# A nanobody against a bacterial DUF5615 domain-containing protein

The starting design is a nanobody that sits across a helix and the neighbouring strands of a bacterial DUF5615 domain-containing protein. All structures and binding outcomes here are in silico predictions from a model, not measurements.

Target: MNLVADESLLGAIIDRLRADGHTVRAIRDTNGGAPDTDVLTIAVNEHAVLLTQDKDFGELVFRNRLTHTGIVLIRLTGMSADDRAQLVSEVIRDHANELPTAFTVVSNNGVRIRPVTPP

Starting nanobody: QWQLVESGGGLVQAGGSLRLSCTASGFRIRYYKMGWYRQTAGNEREWVAFINIAGKTKYADSVEGRFTISRDNAKNTVYLQMNSLKPEDTAVYYCAAIIRDELDDEPDYYWGQGTPVTVSS

Folding the sequences together gives this model.
Amino acid sequence: MNLVADESLLGAIIDRLRADGHTVRAIRDTNGGAPDTDVLTIAVNEHAVLLTQDKDFGELVFRNRLTHTGIVLIRLTGMSADDRAQLVSEVIRDHANELPTAFTVVSNNGVRIRPVTPP
Amino acid sequence: QWQLVESGGGLVQAGGSLRLSCTASGFRIRYYKMGWYRQTAGNEREWVAFINIAGKTKYADSVEGRFTISRDNAKNTVYLQMNSLKPEDTAVYYCAAIIRDELDDEPDYYWGQGTPVTVSS
């Protein structure tokens, strides 16, 4: 699966997703300091699902209904890096067909997938 | 369709124990916070316990130290171990899946059908 990780995303999650066989562009490695709108554009141009832990970025996209090719907002607390990576790995595996057309939130309360109707 | 089925209720003497089970179908509990509630005739449902997807638990003051919530994601089942039961624990016990994130104003609940528990003195 094609994935883009913004600078907020925990490295353990990136490492796990690459070990799972996904193609992951880490913005910190290729476009450090890029504005949120540039990161979104990169993900759209690569037809990639964007992974972020940045609530403000995620909320901006969600509330303003910005065009995207899948967003996963990760809001996990009180979990080890390995447990977070395991959970995100399972979500990507189990929901791969839904994620590119959805705004998804992964939190301690669960996984909420909100399908987005194309314009 | 989503379904939650509770089992393990019954009649027990005070001081005894019961283990309730809640088996889900149509969805995976792995991705949801799960809870137990109870209800007596003429009253609102009362929260008993929660367990989140990280395994962190919370309990109502009235049951803490006596009840234990747990989950087995492989069996798609949530448990409530109830020890040192008292007559005031008599109720219908409901399992629930709780759907909420930071973007939701209100949680959504998905309820089971309930399992009755009677604790005799």

Numbering is sequential along each chain and follows no antibody scheme. CDR1 lays Tyr31 against the target helix, with Arg28 and Arg30 pairing with its acidic residues. CDR2 meets the target loop around Asn108. CDR3 places Leu103 on a hydrophobic patch and surrounds it with carboxylates facing basic target residues. Each round makes substitutions in the parent, the best binder so far.

## CDR1 and its neighbours

Round 1 is Y31R+D104M. Binder Tyr31 contacts target Leu87, Val91, Asp94 and Val111, while binder Asp104 pairs with target Arg112 and Arg114. Predicted affinity decreases sharply, and no reliable pose emerges. Either charge on a hydrophobic surface or lost salt bridges could be responsible.

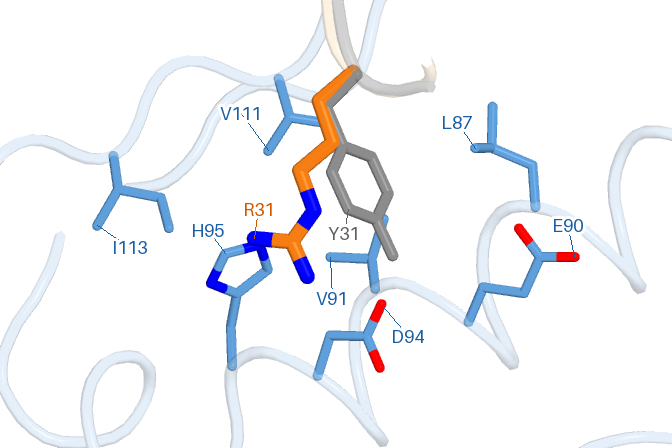
Y31R overlaid on the parent's pose near target Leu87, Val91 and Asp94, with the old side chain gray, the new one orange and target residues blue. These views use one predicted model apiece and draw its polar contacts as dashes; the text follows the consensus of the predictions, so the two can differ.

Round 2, Y31F, removes the hydroxyl from a tyrosine that hydrogen-bonds to target Asp94 and the Glu90 backbone. The variant outperforms in silico and becomes the parent. The ring keeps its packing partners and adds target Glu90, and the backbone bond to target Val111 survives. The site apparently values the ring over its polar tip.

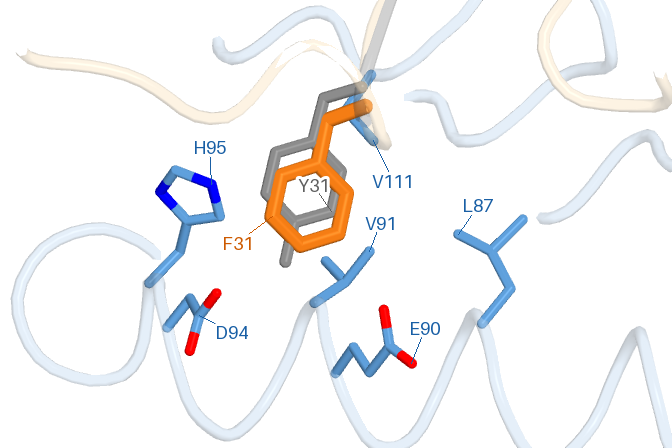
Y31F among target Leu87, Glu90, Val91 and Asp94.

Round 3 is R30Y+I53T. Binder Arg30 pairs with target Glu90, and binder Ile53 lies against target Leu87, Asn108 and Gly110. This variant underperforms heavily in silico and cannot be placed with confidence. It gives up both a charge and hydrophobic bulk, so the cause is unresolved.

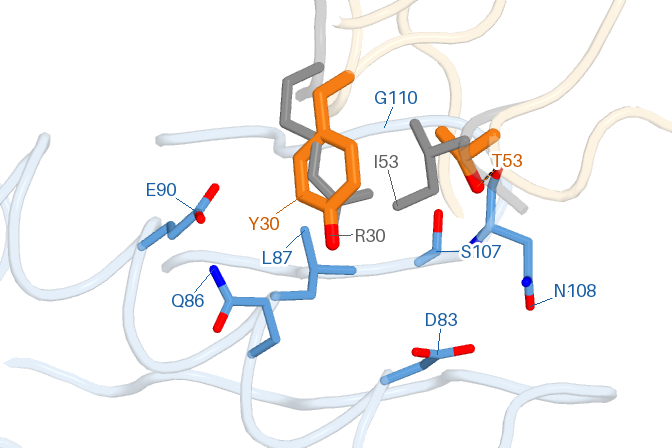
R30Y+I53T near target Leu87, Glu90 and Asn108.

## The patch under CDR3

Round 4, L103F, replaces a leucine touching the target's Glu59, Phe62, Phe103 and Val105. Predicted affinity increases, and the substitution is kept. The ring retains those partners and reaches target Leu73, although a backbone bond to target Arg63 goes. It probably fills the patch more completely.

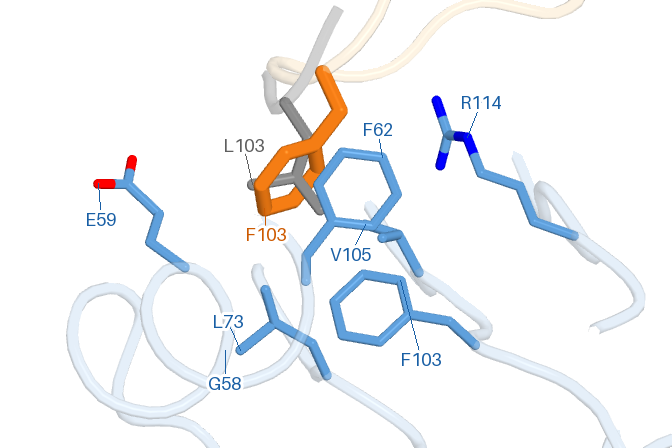
L103F among target Phe62, Leu73, Phe103 and Val105.

Round 5, E102D+F103L, reverts that ring and shortens binder Glu102, which pairs with target Lys55 and Arg75. The combination underperforms in silico. Aspartate keeps both salt bridges but no longer packs against target Lys55, and leucine falls short of target Leu73. Given round 4, the reversion could be explanation enough.

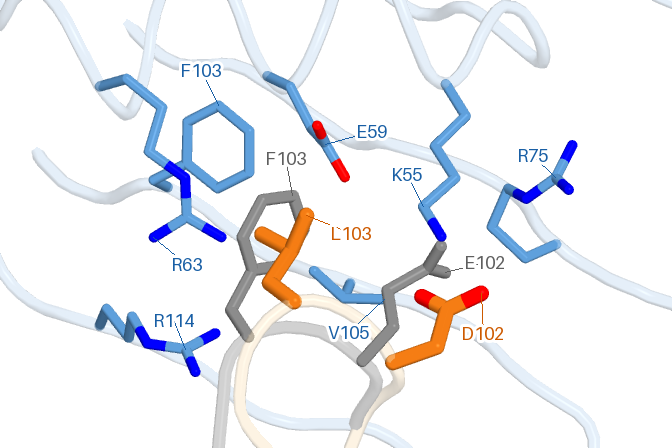
E102D+F103L near target Lys55, Glu59 and Arg75.

## Between the helix and the target's Asn108 loop

Round 6 is R30H, at the arginine that leans on target Leu87 and pairs with Glu90. Predicted affinity decreases. Histidine manages only a hydrogen bond to target Glu90, and binder Arg28 also loses its bridge there. A shorter, mostly neutral side chain seems a poor stand-in.

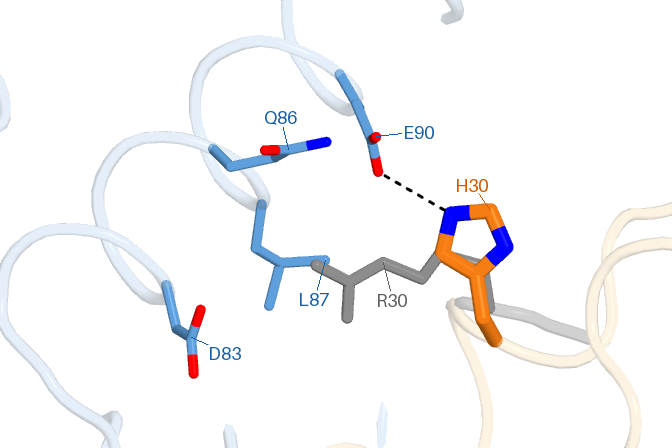
R30H beside target Leu87 and Glu90.

Round 7, I53Y, enlarges a residue resting on target Leu87 and Asn108. The decrease in predicted affinity is large. Tyrosine reaches target Leu76, Ser107 and Gly110, but the backbone-to-backbone bond with Asn108 disappears. Despite its extra contacts, the ring may push the two loops out of register.

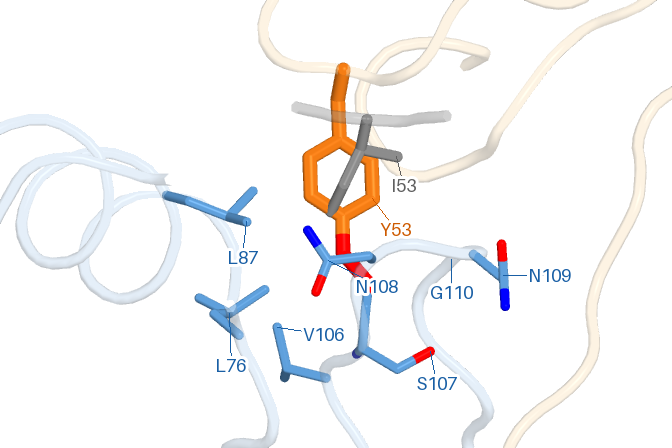
I53Y among target Leu76, Leu87, Ser107 and Asn108.

Round 8, I53L+R100S, changes the same isoleucine along with binder Arg100, which only grazes target Ser107 and Asn109. The variant outperforms in silico, and both substitutions carry forward. Leucine preserves the backbone bond to target Asn108 and picks up Gly110, while serine stays peripheral. Better fit or less positive charge near a basic surface might help, but neither substitution is tested alone.

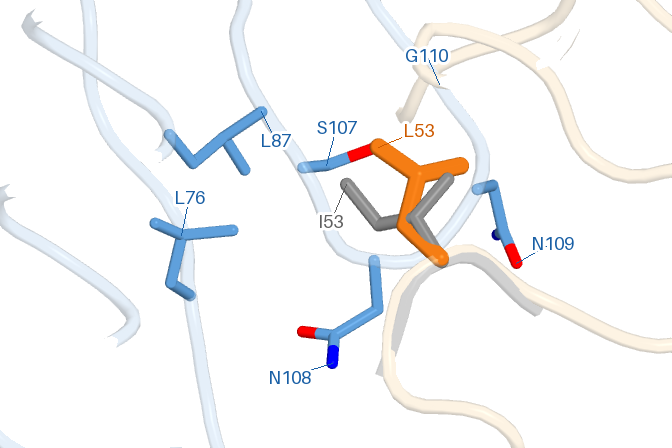
I53L near target Leu87, Asn108 and Gly110.

Round 9, A54S, adds a hydroxyl to the alanine touching target Met79. Predicted affinity is essentially unchanged, so the parent stays. Serine makes the same contact, and its hydroxyl appears to add nothing.

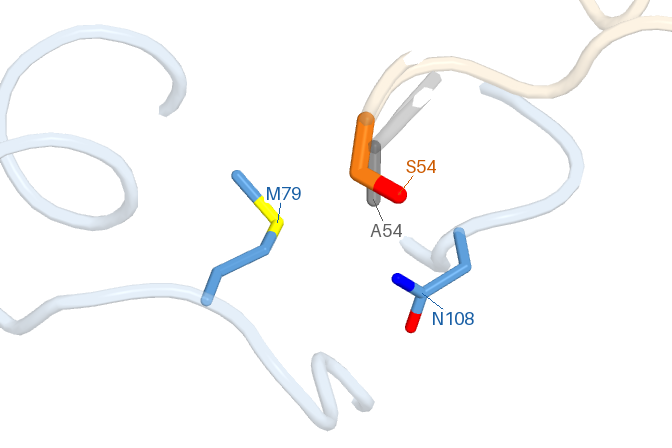
A54S beside target Met79 and Asn108.

## The helix face under CDR1

Round 10 is F31I. The parent's ring spans target Leu87, Glu90, Val91, Asp94 and Val111. Isoleucine underperforms in silico. It holds only target Val111, and binder Arg28 loses its salt bridges, suggesting that a short, branched side chain cannot keep CDR1 against the helix.

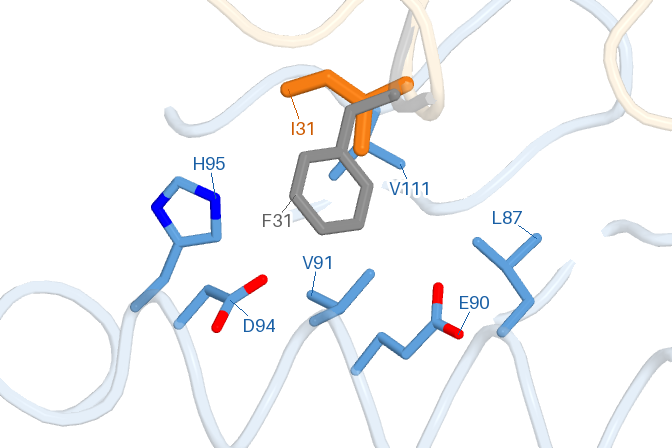
F31I near target Leu87, Val91 and Val111.

Round 11, R30T+F31P, replaces that ring and the adjacent arginine paired with target Glu90. Predicted affinity decreases steeply, leaving no dependable pose. Both side chains are probably missed, and proline also lacks the amide hydrogen that backbone pairing may need.

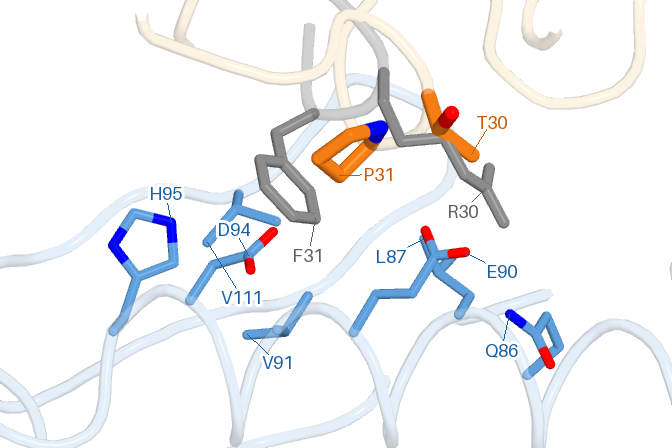
R30T+F31P near target Glu90, Val91 and Val111.

## The rim and the basic strand

Round 12 is N52Y+D104G. Binder Asn52 touches target Asn108, and binder Asp104 bridges target Arg112 and Arg114. The pair underperforms in silico. Tyrosine shifts to target Asn109, while glycine hardly reaches either arginine. The cost could lie in either change.

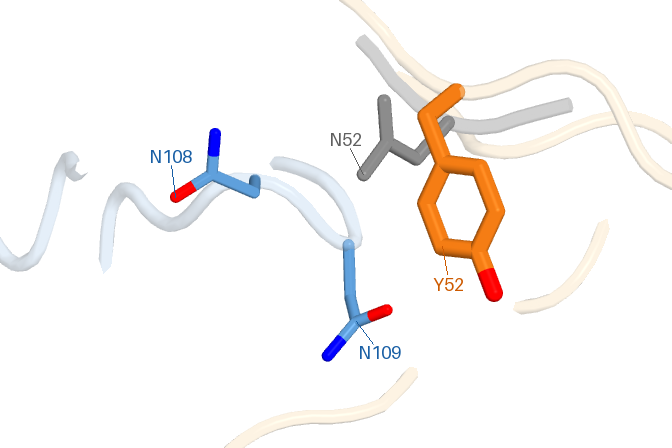
N52Y beside target Asn108 and Asn109.

Round 13, D104Y, changes the bridging aspartate alone. Predicted affinity holds about level, and the parent is retained. Tyrosine lies against target Phe62 and Arg114, so new packing plausibly offsets the lost salt bridges.

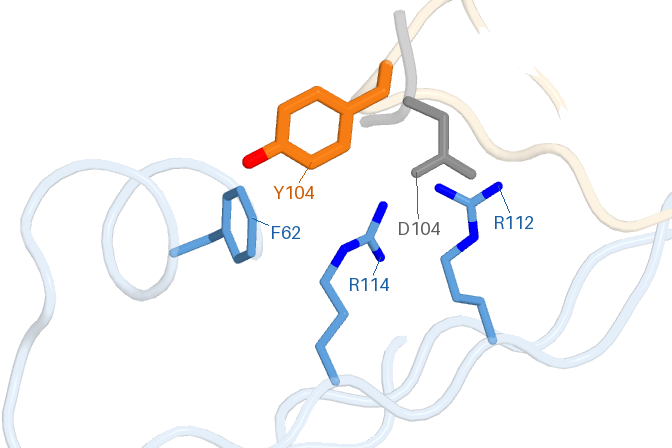
D104Y with target Phe62, Arg112 and Arg114.

Round 14 is I99P+F103Y. Binder Ile99 rests on target Arg112, and binder Phe103 occupies the patch around target Phe62 and Leu73. Predicted affinity decreases. Proline still touches target Arg112, and tyrosine keeps the hydrophobic partners while hydrogen-bonding to target Glu59. These contacts do not readily explain the loss.

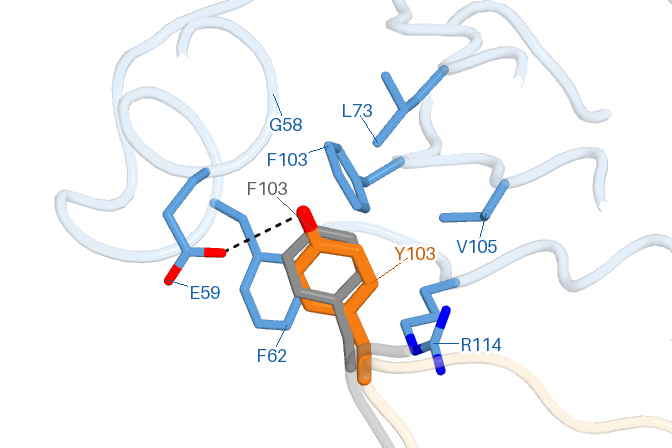
F103Y among target Glu59, Phe62 and Leu73.

## Across CDR1 and CDR3

Round 15, F31L, puts leucine in place of the ring lying between the helix and target Val111. It underperforms the parent in silico. Leucine touches target Val91 and Asp94 and keeps the backbone bond, but loses packing against target Leu87, Glu90 and Val111. Hydrophobicity without the ring's breadth seems insufficient.

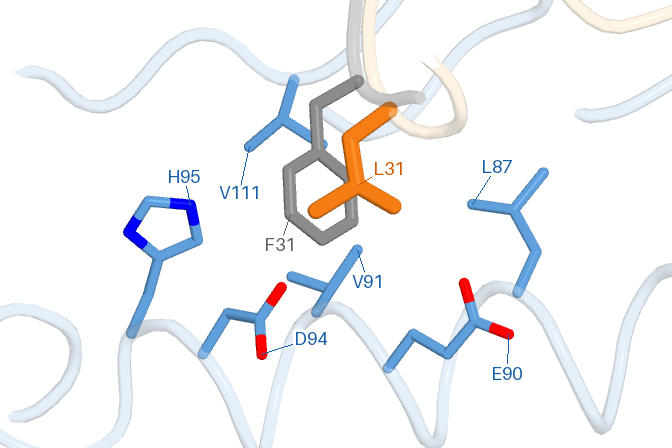
F31L near target Leu87, Val91 and Asp94.

Round 16 is I98M+D105P. Binder Ile98 merely brushes target Asn109, and binder Asp105 has no consistent partner. Predicted affinity increases, making this the parent. Neither new residue engages the target further, but backbone hydrogen bonds appear from binder Ile99 to target Arg112 and from binder Ser100 to target Asn109, while some CDR3 salt bridges drop out. The effect may be indirect, perhaps through a reshaped or stiffer loop, and cannot be assigned to either substitution.

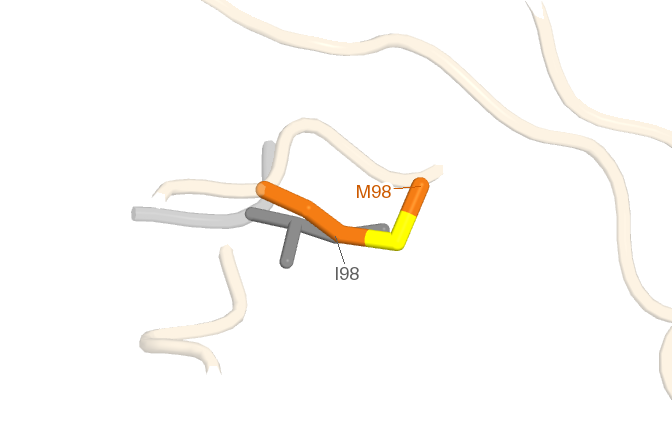
I98M, with no target residue close enough to be drawn.

Round 17 applies F103Y alone, at the ring contacting the target's Glu59, Phe62, Leu73, Phe103 and Val105. It roughly matches the parent in silico and is not kept. Tyrosine retains those contacts, adds target Arg63 and bonds to the Glu59 backbone. This tolerance hints that proline was the liability in round 14, though the parents differ.

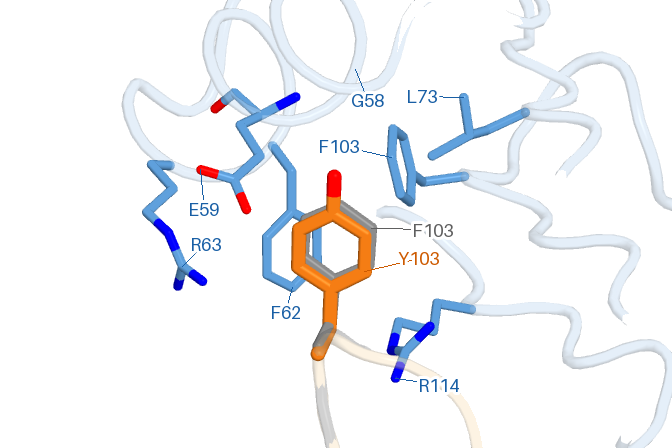
F103Y near target Glu59, Phe62 and Arg63.

Round 18 is F31V+I99L. Binder Phe31 now covers the helix as far as target His95, and binder Ile99 both packs and hydrogen-bonds with target Arg112. The variant underperforms by a wide margin in silico. Valine retains only target Val111, and leucine scarcely meets target Arg112. The other aliphatic residues tried at position 31 implicate the missing ring, but both changes may contribute.

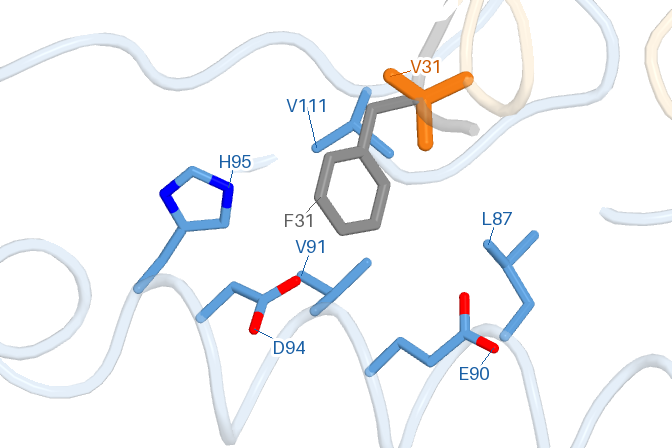
F31V near target Val91, His95 and Val111.

Round 19 is R30N+N52L. Binder Arg30 engages target Leu87 and Glu90, and binder Asn52 sits against target Asn108. Predicted affinity decreases greatly. Both replacements make only glancing contact, and binder Arg28 loses its bridge to target Glu90. Lost charge pairing is a likely contributor, as in round 6.

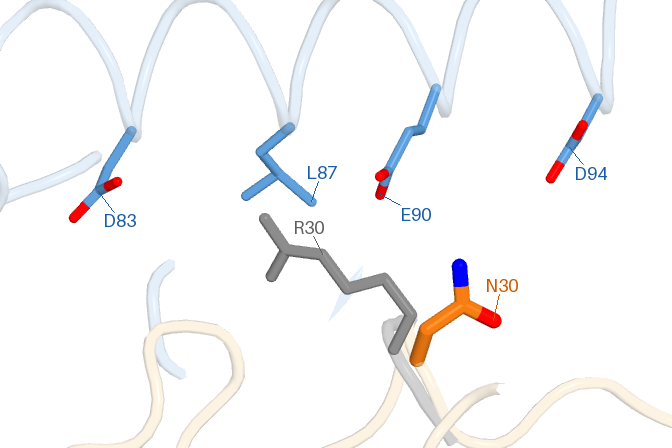
R30N near target Leu87, Glu90 and Asp94.

## What this target wants from a binder

The best design is the one from round 16, carrying Y31F+I53L+I98M+R100S+L103F+D105P. It far outperforms the start in silico, and its interface is confidently modelled.

Final nanobody: QWQLVESGGGLVQAGGSLRLSCTASGFRIRFYKMGWYRQTAGNEREWVAFINLAGKTKYADSVEGRFTISRDNAKNTVYLQMNSLKPEDTAVYYCAAMISDEFDPEPDYYWGQGTPVTVSS

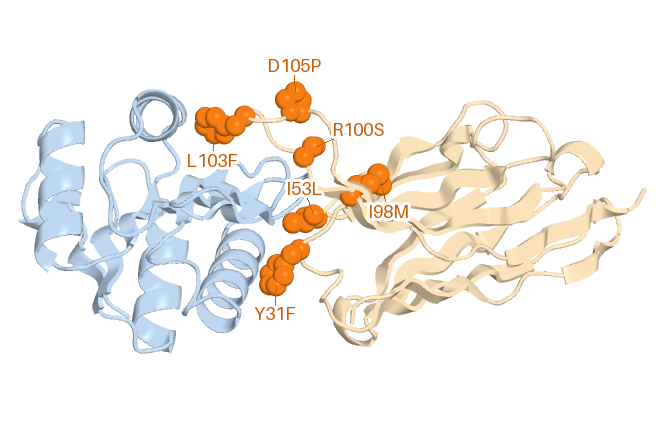
The final complex, with the target pale blue, the binder pale orange and side chains that differ from the start as orange spheres.

The predictions favor two aromatic anchors. At binder position 31, phenylalanine spans target Leu87, Val91 and Val111, and does better than tyrosine, leucine or isoleucine. At binder position 103, phenylalanine or tyrosine reaches target Leu73, which leucine misses.

Around these, they favor binder Arg30 opposite target Glu90, since every variant lacking it underperforms in silico. Binder position 53 suits a medium aliphatic side chain that preserves backbone pairing with target Asn108, and tyrosine there is best avoided. Acidic CDR3 residues complement target Arg75, Arg112 and Arg114, although binder position 104 accepts tyrosine, just as position 54 accepts serine.

The binder's Leu53 with Ser100, and Met98 with Pro105, are supported only as pairs. Its Asn52 and Ile99 are prudent to keep, though their replacements are likewise seen only alongside other substitutions.